User: What surface does the binder cover on this GNAT-family acetyltransferase from Spirochaetota? The binder is an antibody Fv.

Target: MDIEIRREREDDYRKVEELTREAFWDIHFPGCDEHYLVHVLRSHPDFIPELDYVALVDGKIVGNIMYAKAFVENENGERLEVISFGPVSVLPSYQHKGVGTSLIQHSLRQAMNMGHKVVVIYGHPYNYCKYGFVGAKSLNISDENGRFPYSMLAIEIQKGFLNDHKWKFIPSRVYELDAAESEKFDKTFPKKEKGFKPSQEEFRIACHAYVE

Starting design: VH: DVQLQESGPSLVKPSQTLSLTCSVTGDSMTNHHDSWIRKFPGNRLEYMGYVFYSGVTGYNPSLKSRISITRDTSKNQYYLDLNSVTTEDTATYYCANGSMAYWGQGTLVTVSA VL: DIVLTQSPATLSVTPGNSVSLSCRASQSIEEELHWYQQKSHESPRLLIKYATERFSGIPSRFSGSGSGTDFTLSINSVETEDFGMYFCQQLFVKLKTFGGGTKLEIK

The predicted pose of the binder on its target:
Amino acid sequence: MDIEIRREREDDYRKVEELTREAFWDIHFPGCDEHYLVHVLRSHPDFIPELDYVALVDGKIVGNIMYAKAFVENENGERLEVISFGPVSVLPSYQHKGVGTSLIQHSLRQAMNMGHKVVVIYGHPYNYCKYGFVGAKSLNISDENGRFPYSMLAIEIQKGFLNDHKWKFIPSRVYELDAAESEKFDKTFPKKEKGFKPSQEEFRIACHAYVE
Amino acid sequence: DVQLQESGPSLVKPSQTLSLTCSVTGDSMTNHHDSWIRKFPGNRLEYMGYVFYSGVTGYNPSLKSRISITRDTSKNQYYLDLNSVTTEDTATYYCANGSMAYWGQGTLVTVSA
Amino acid sequence: DIVLTQSPATLSVTPGNSVSLSCRASQSIEEELHWYQQKSHESPRLLIKYATERFSGIPSRFSGSGSGTDFTLSINSVETEDFGMYFCQQLFVKLKTFGGGTKLEIK
């Protein structure tokens, strides 16, 4: 299966929102809001358009990855610019066939070429450690409250910038979505039934899990 | 298919504000932002600026102190205001969708005393 | 600012002959370039998107090539309805600047 990776184009915008809605529907909670995140991310000042990629198979858009700027702040109040990706979406019928791997590996290579130093994300370790991500605690990166979320992962794409400091991750505010606006945006898509999936309970547990 | 149409005055006096409306029909809710472009008498095109559905704008630096682009999503309309016009602002004004594939028919605005 | 320089400014051609129009960007814009045709008293018509992709309904005699900084619009066997202005536009950044245009006229 030949996977083409290219930058998202404005002609792709709605198709990517549809793809994202399909990929995340009922995964974390009944329904989803990741298609709204994609929608607002493109106009946000933290958005990194050079790292916004789509994956194509036989001319069909089947996956997307988007990045935003963020910061880590050390104990001395010094800040280092980092980047974060999310959402990463793959159409359900194309999952587990290398599409997500292609998106992540391609975008990490480009991030390195652009001079980015550290990537910090929230995700299941099972899905990301194969790319060299480690628990953020291993790099002395905590959340804003000094705790180490189970799902918080990081990778140094350039070494020598974190050193032995203690860092707090300060994510982009773009991820603080307006629930009412997200629901209004969802109504512009065909009606889709909300339901239960076990992944919703897994997500709820993961959101309150910390490492020591 | 998206259809766009510009409307507004065809004649504006120097120092006044040029105000135009872009009305969008068809599948306009999939349009992530709208653009304004003008064509000068010498056949030069100038990208003036854009507004996203979020309300975020970007303006050509040559116009930034004079230009305002806004939207009303309930009416599916976009608005261009260009302040303190001079005869050099005489042009045909176009709106276009975010992908730049669909353009309005254009409206000629003459700035003359 | 990304500057697009189109050349030549004017191109005279006998119908039936083939031509190439040039657009050069001041920095790499990858494939993020559109080509437009504009005839007198008409709105711009999208011909080629993303350097090489012919837009729906555009005749096959139009083709685009190039990437990075150097781009070409080719018209094979120019027809009388092809005369007019041709513009390139970059979409690499949100402020989508245009080139100065090339006038295609009958020789």
């Amino acid at each position: 299966m030949d996977i083409e990776i290219r930058r998202e184009r404005e002609d792709d915008y709605r198709k990517v929102e549809e793809l994202t809605r399909e990929a995340f529907w009922d995964i974390h909670f009944p329904g989803c809001d990741e298609h709204y995140l994609v929608h607002v991310l493109r106009s946000h000042p933290d958005f990194i358009p050079e790292l916004d990629y789509v994956a194509l198979v036989d001319g069909k858009i089947v996956g997307n990855i988007m990045y935003a700027k963020a910061f880590v702040e050390n104990e001395n109040g010094e800040r280092l610019e980092v980047i974060s990706f999310g959402p990463v979406s793959v159409l359900p019928s194309y999952q587990h066939k290398g599409v997500g791997t292609s998106l992540i590996q391609h975008s990490l290579r480009q991030a390195m070429n652009m001079g980015h130093k550290v990537v910090v994300i929230y995700g299941h370790p099972y899905n990301y450690c194969k790319y060299g991500f480690v628990g953020a605690k291993s790099l002395n990166i905590s959340d804003e409250n000094g705790r180490f979320p189970y799902s918080m992962l990081a990778i140094e794409i350039q070494k020598g910038f974190l050193n032995d400091h203690k860092w707090k991750f300060i994510p982009s505010r773009v991820y603080e979505l307006d629930a009412a606006e997200s629901e209004k945006f969802d109504k512009t898509f065909p009606k889709k039934e909300k339901g239960f999936k076990p992944s919703q309970e897994e997500f709820r547990i993961a959101c309150h899990a910390y490492v020591e | 298919d998206v259809q766009l149409q510009e409307s507004g005055p065809s004649l504006v006096k120097p120092s006044q504000t040029l105000s135009l409306t872009c009305s969008v029909t068809g599948d306009s809710m999939t349009n992530h932002h709208d653009s304004w472009i003008r064509k000068f008498p010498g056949n030069r095109l100038e990208y003036m600026g854009y507004v996203f559905y979020s309300g975020v704008t970007g303006y050509n630096p040559s116009l930034k102190s004079r230009i305002s682009i806004t939207r009303d999503t309930s009416k599916n309309q976009y608005y261009l205001d260009l302040n303190s016009v001079t005869t050099e602002d005489t042009a045909t004004y176009y709106c276009a969708n975010g992908s730049m594939a669909y353009w309005g028919q254009g409206t000629l605005v003459t700035v003359s005393a | 600012d990304i500057v697009l320089t189109q050349s030549p400014a004017t191109l005279s051609v006998t119908p039936g002959n083939s031509v190439s129009l040039s657009c050069r960007a001041s920095q790499s814009i990858e494939e993020e370039l559109h080509w437009y045709q504009q005839k007198s008293h008409e709105s711009p018509r999208l011909l080629i998107k993303y350097a090489t992709e012919r837009f729906s309904g555009i005749p096959s005699r139009f083709s685009g090539s190039g990437s990075g900084t150097d781009f070409t619009l080719s018209i094979n066997s120019v027809e009388t309805e092809d005369f007019g202005m041709y513009f390139c536009q970059q979409l690499f950044v949100k402020l989508k600047t245009f080139g100065g245009g090339t006038k295609l006229e009958i020789k």

Model: The patch spans helices, strands and loops, mixing charged residues such as Arg7, Arg9, Glu10 and Arg42 with aromatic and polar ones such as Tyr13, Ser43 and His44. All structures and binding outcomes here are computed, not measured. Numbering runs sequentially along each chain, and residues without VH or VL belong to the target.

User: The first candidate swaps VH histidine 32 to tyrosine, VH phenylalanine 52 to leucine and VL tyrosine 50 to tryptophan, in CDR-H1, H2 and L2. What do the old residues touch, and is predicted affinity gained or lost?

Model: The starting design, our template, has no reliable docked position, so its contacts are unknown. The candidate is predicted to lose affinity. It is not reliably placed either, so contacts cannot explain the loss.

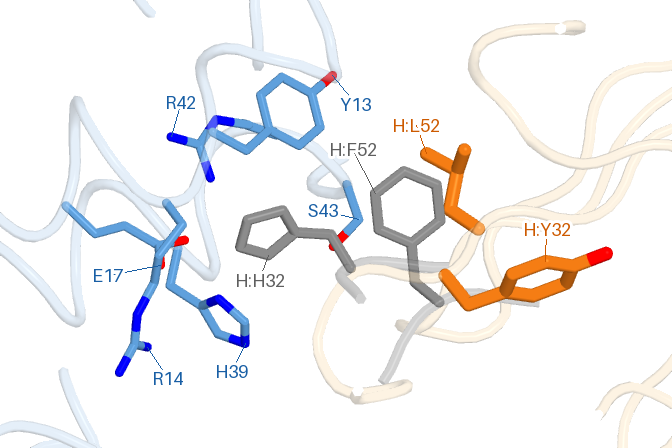
VH phenylalanine 52 to leucine and histidine 32 to tyrosine near Tyr13, His39 and Arg42, with old side chains gray, new ones orange and target residues blue. Each close-up shows one of several predicted models, with close polar atoms joined by dashes; the text goes by what most predictions agree on, which may be fewer bonds.

User: With VH serine 54 to isoleucine, in CDR-H2, is it predicted to bind less well than the template?

Model: Yes, less well in the prediction, and placement stays uncertain. Losing a small hydrogen-bonding side chain may matter.

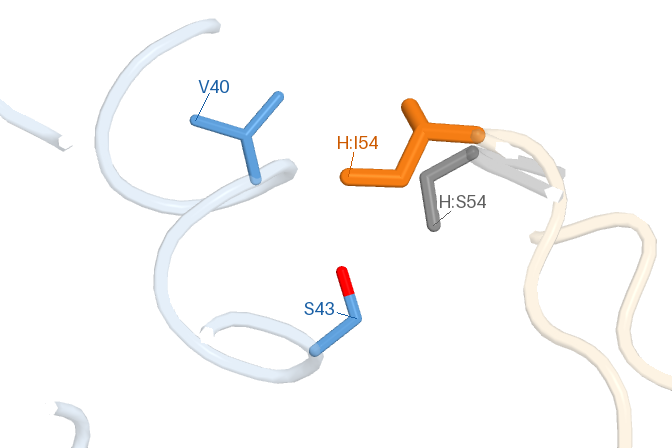
VH serine 54 to isoleucine, with Val40 and Ser43.

User: Verdict on VH phenylalanine 52 to tyrosine with VL tyrosine 50 to isoleucine?

Model: Detrimental, as modelled. One site gains a hydroxyl and the other loses its ring, but neither has dependable contacts.

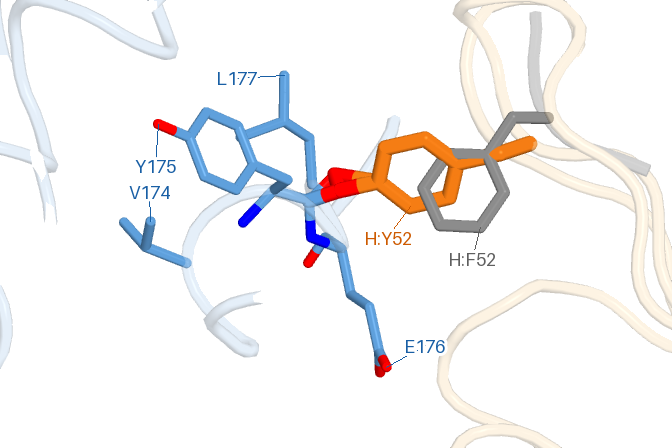
VH phenylalanine 52 to tyrosine near Val174 and Tyr175, with the old binder overlaid on the new pose.

User: What happens to computed affinity with VL tyrosine 50 to arginine alone?

Model: Predicted affinity falls. The docking remains unresolved, though a positive charge might suit this arginine-bearing patch poorly.

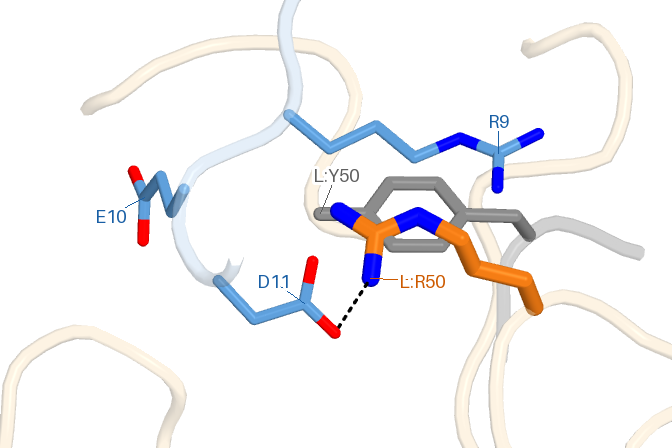
VL tyrosine 50 to arginine, with Arg9, Glu10 and Asp11.

User: Is weaker binding expected from VH phenylalanine 52 to tyrosine by itself?

Model: Yes, weaker binding is predicted. The added hydroxyl alone is unfavorable, with no trustworthy structure to show why.

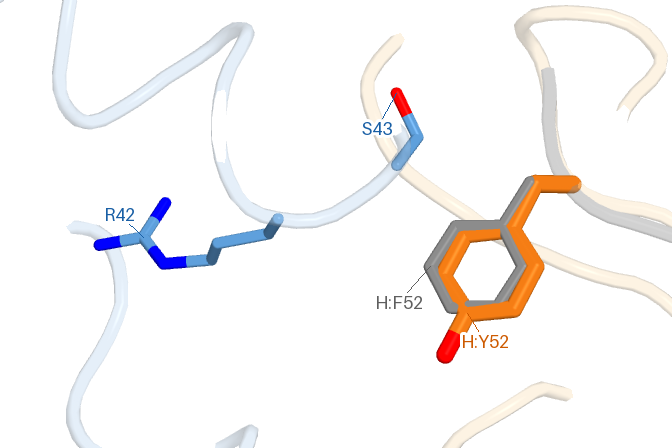
VH phenylalanine 52 to tyrosine near Arg42 and Ser43, with the old binder overlaid on the new pose.

User: Take VH histidine 32 to leucine, VH serine 99 to asparagine in CDR-H3, and VL tyrosine 50 to arginine. Gain or loss?

Model: A predicted loss, again without settled docking. The arginine is unfavorable alone, so this says little about the VH swaps.

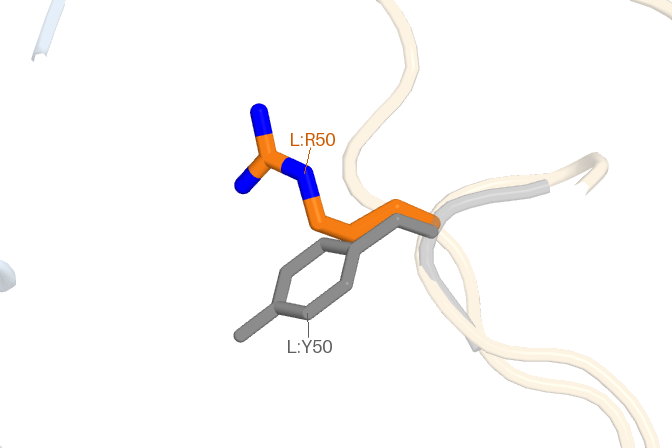
VL tyrosine 50 to arginine, with the old binder overlaid on the new pose and no target residue close enough to draw.

User: Next come VH threonine 30 to asparagine in CDR-H1, VL glutamate 32 to aspartate in CDR-L1, and VL lysine 49 to tyrosine in the framework. Is this predicted to bind less well?

Model: Yes, it is expected to. An acid is shortened and a positive charge removed, but the uncertain structure implicates no particular swap.

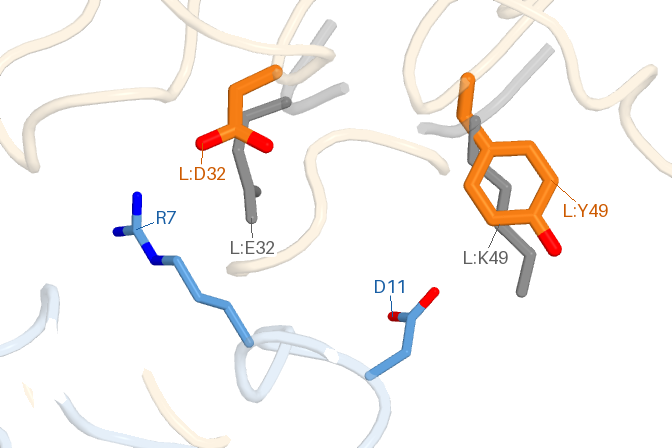
VL glutamate 32 to aspartate and lysine 49 to tyrosine, with Arg7 and Asp11.

User: Verdict on VH threonine 30 to tyrosine, VL tyrosine 50 to glutamate and, in CDR-L3, VL phenylalanine 92 to glutamine?

Model: Predicted to be detrimental. VL trades aromatic rings for polar groups, possibly losing packing surface, although no contacts can be assigned.

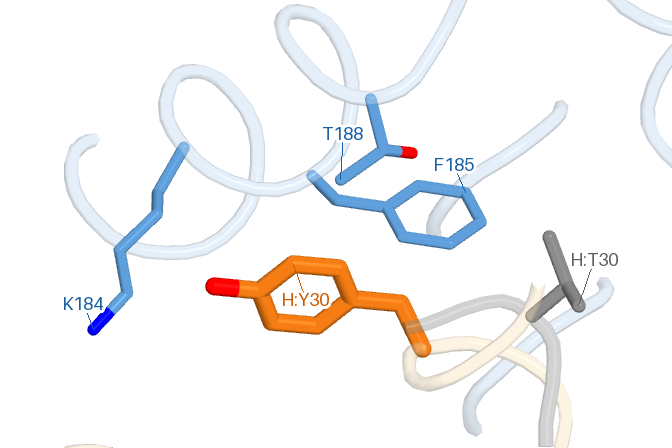
VH threonine 30 to tyrosine near Lys184, Phe185 and Thr188, with the old binder overlaid on the new pose.

User: What happens to predicted affinity with VL glutamate 30 to isoleucine, tyrosine 50 to glutamate and lysine 96 to arginine, spread across the VL loops?

Model: Computed affinity falls. Moving a negative charge from CDR-L1 to L2, in this combination, leaves the binder's position unresolved.

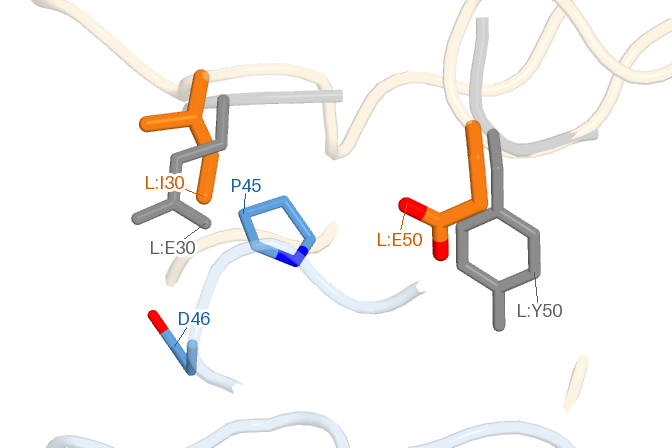
VL tyrosine 50 to glutamate and glutamate 30 to isoleucine, with Pro45 and Asp46 and the old binder overlaid on the new pose.

User: Is weaker binding expected from VH serine 99 to arginine with VL tyrosine 50 to histidine?

Model: Yes, that is the prediction. A much longer, charged side chain enters CDR-H3, but no dependable docking shows whether it is responsible.

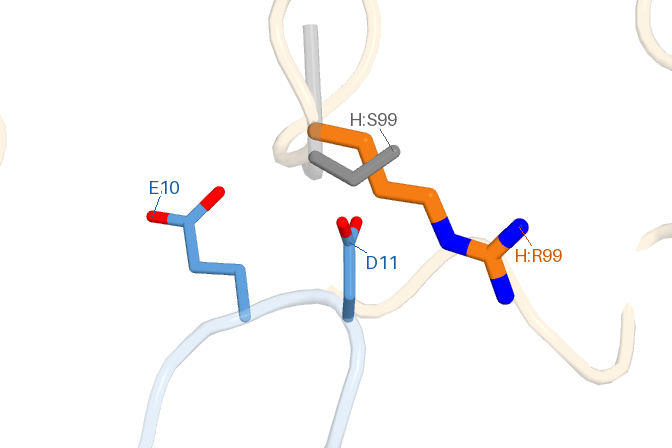
VH serine 99 to arginine, with Glu10 and Asp11.

User: Does VH phenylalanine 52 to isoleucine with VL lysine 94 to glutamate, in CDR-L3, gain or lose modelled affinity?

Model: It loses predicted affinity and remains unplaced. The lost ring, the reversed charge or both could be responsible.

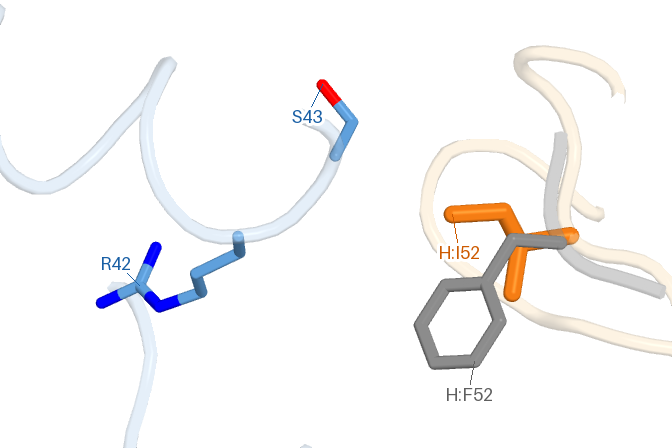
VH phenylalanine 52 to isoleucine near Arg42 and Ser43, with the old binder overlaid on the new pose.

User: Is the candidate with VH valine 56 to tyrosine, in CDR-H2, predicted to bind less well?

Model: Yes, less well as modelled. The ring may be too bulky, but the structure is too uncertain to confirm that.

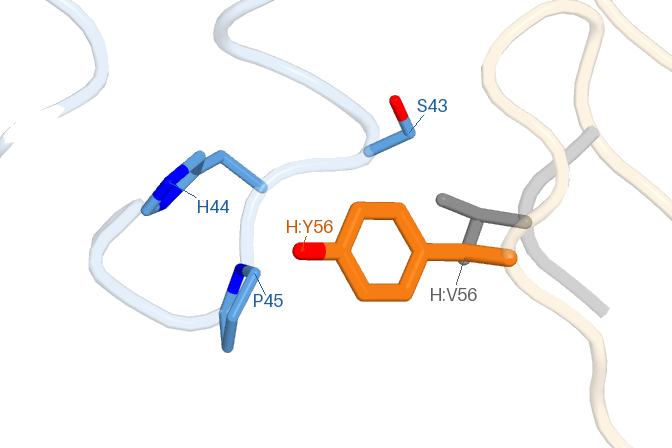
VH valine 56 to tyrosine, with Ser43, His44 and Pro45.

User: Verdict on VH tyrosine 53 to phenylalanine, serine 54 to histidine and serine 99 to arginine?

Model: Detrimental in the prediction. Each removes a hydroxyl from CDR-H2 or H3, though no reliable contacts link that to the loss.

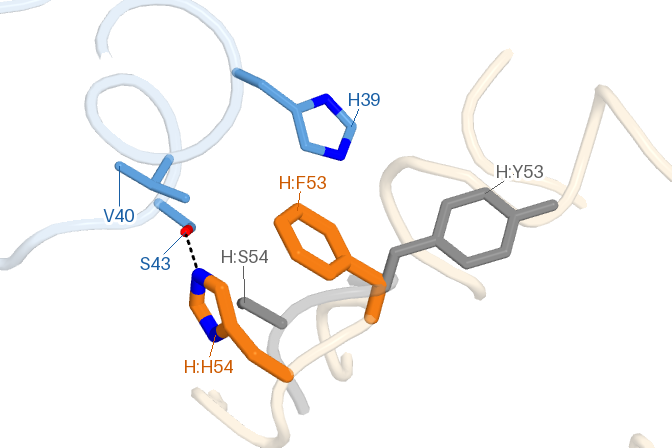
VH tyrosine 53 to phenylalanine and serine 54 to histidine, with His39, Val40 and Ser43.

User: What happens to computed affinity with VH methionine 29 to isoleucine in CDR-H1 and VH glycine 58 to tyrosine in CDR-H2?

Model: The old residues' contacts are likewise unknown. Predicted affinity rises sharply, and this candidate becomes the template. The binder now has a defined position, yet neither new residue touches the target consistently. They may act indirectly, with branched isoleucine supporting its loop or tyrosine restricting a flexible glycine site, but their contributions cannot be separated.

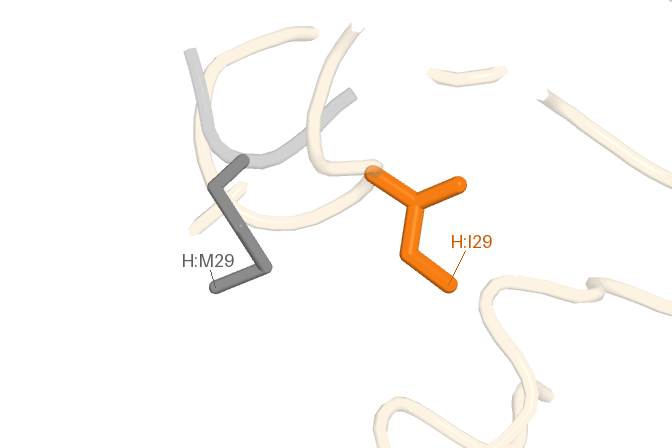
VH methionine 29 to isoleucine, with the old binder overlaid on the new pose and no target residue close enough to draw.

User: Is weaker binding expected from VH serine 54 to asparagine, VL valine 93 to glycine and VL lysine 94 to arginine?

Model: In the template, VH Ser54 hydrogen-bonds to Ser43. In CDR-L3, VL Val93 just grazes Glu50, and VL Lys94 has no lasting contact. No, much better binding is predicted, and these swaps join the template.

VH Asn54 keeps the Ser43 bond, and VL Gly93 still grazes Glu50. VL Arg94 hydrogen-bonds to the backbone of His44 and Phe47 and rests against Pro49. Elsewhere, VL Glu30 gains packing against Tyr53, while VL Phe92 stops packing against Arg7. Arginine's broad guanidinium group suits a loop's backbone carbonyls and plausibly contributes, but no swap is isolated.

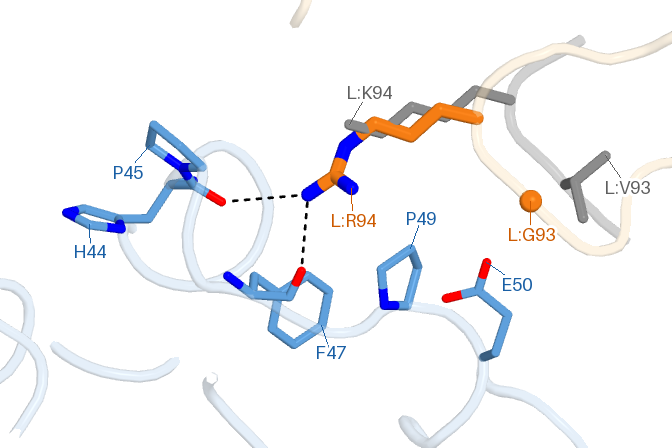
VL lysine 94 to arginine and valine 93 to glycine, with His44, Phe47, Pro49 and Glu50.

User: Does VH histidine 33 to asparagine, in CDR-H1, gain or lose modelled affinity?

Model: VH His33 hydrogen-bonds through its backbone to Glu10. The candidate gains predicted affinity, so the swap is kept.

VH Asn33 packs against Glu10 instead. VL Arg94 exchanges its bond to the Phe47 backbone for one to the Arg42 backbone. VH His32 no longer packs against Glu10, nor VH Phe52 against Tyr13. The smaller side chain may let the interface settle differently, but these contacts do not clearly explain the gain.

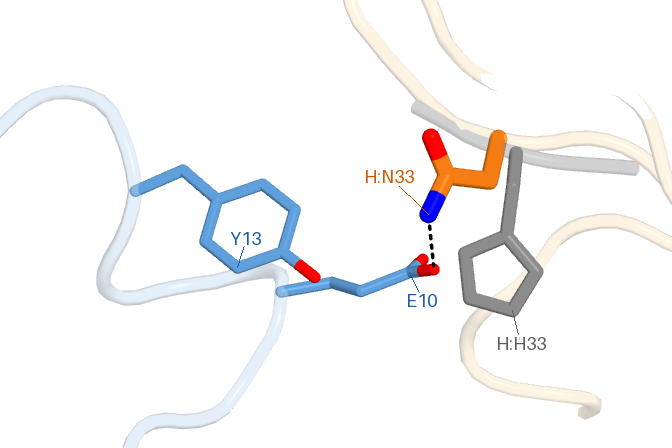
VH histidine 33 to asparagine, with Glu10 and Tyr13.

User: Which design is best overall?

Model: This last candidate, predicted to bind far better than the start, with a confidently modelled interface. It carries VH Ile29, Asn33, Asn54 and Tyr58, plus VL Gly93 and Arg94.

Final design: VH: DVQLQESGPSLVKPSQTLSLTCSVTGDSITNHNDSWIRKFPGNRLEYMGYVFYNGVTYYNPSLKSRISITRDTSKNQYYLDLNSVTTEDTATYYCANGSMAYWGQGTLVTVSA VL: DIVLTQSPATLSVTPGNSVSLSCRASQSIEEELHWYQQKSHESPRLLIKYATERFSGIPSRFSGSGSGTDFTLSINSVETEDFGMYFCQQLFGRLKTFGGGTKLEIK

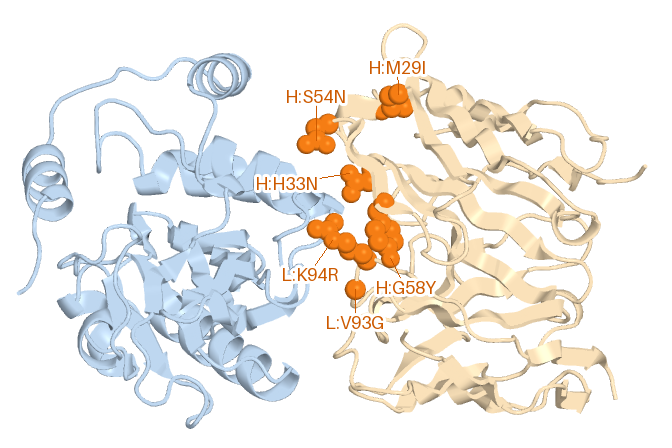
The whole final complex, with the target pale blue, the binder pale orange and side chains that differ from the start as orange spheres.

User: What does this target want from a binder?

Model: The predictions favor aromatic and polar side chains in CDR-H2, against the helical surface. VH Phe52 packs against Arg42 and Ser43. VH Tyr53 lies against Tyr13 and His39, hydrogen-bonding to Arg42 and the His39 backbone. At Ser43, VH Asn54 supplies a hydrogen bond and compact VH Val56 supplies packing. Small residues meet Glu10, with VH Asn33 packing against it and VH Ser99 bonding through its backbone.

In VL, they favor acids facing the target's arginines. VL Glu30 forms a salt bridge with Arg7 and a hydrogen bond with Tyr53, VL Glu32 packs against Arg7, and VL Glu53 forms a salt bridge with Arg9, which VL Tyr50 also packs against. VL Phe92 contacts Glu50 and bonds through its backbone to Arg7, while VL Arg94 grips the backbone of Arg42 and His44. Keep VH Ile29 and Tyr58 together, since their predicted benefit comes as a pair.

The clearest things to avoid are the swaps that are unfavorable alone: tyrosine at VH 52 or 56, isoleucine at VH 54 and arginine at VL 50. Every candidate replacing VH Phe52 or VL Tyr50 is predicted to bind less well, although all these losses come from a template whose docking is uncertain.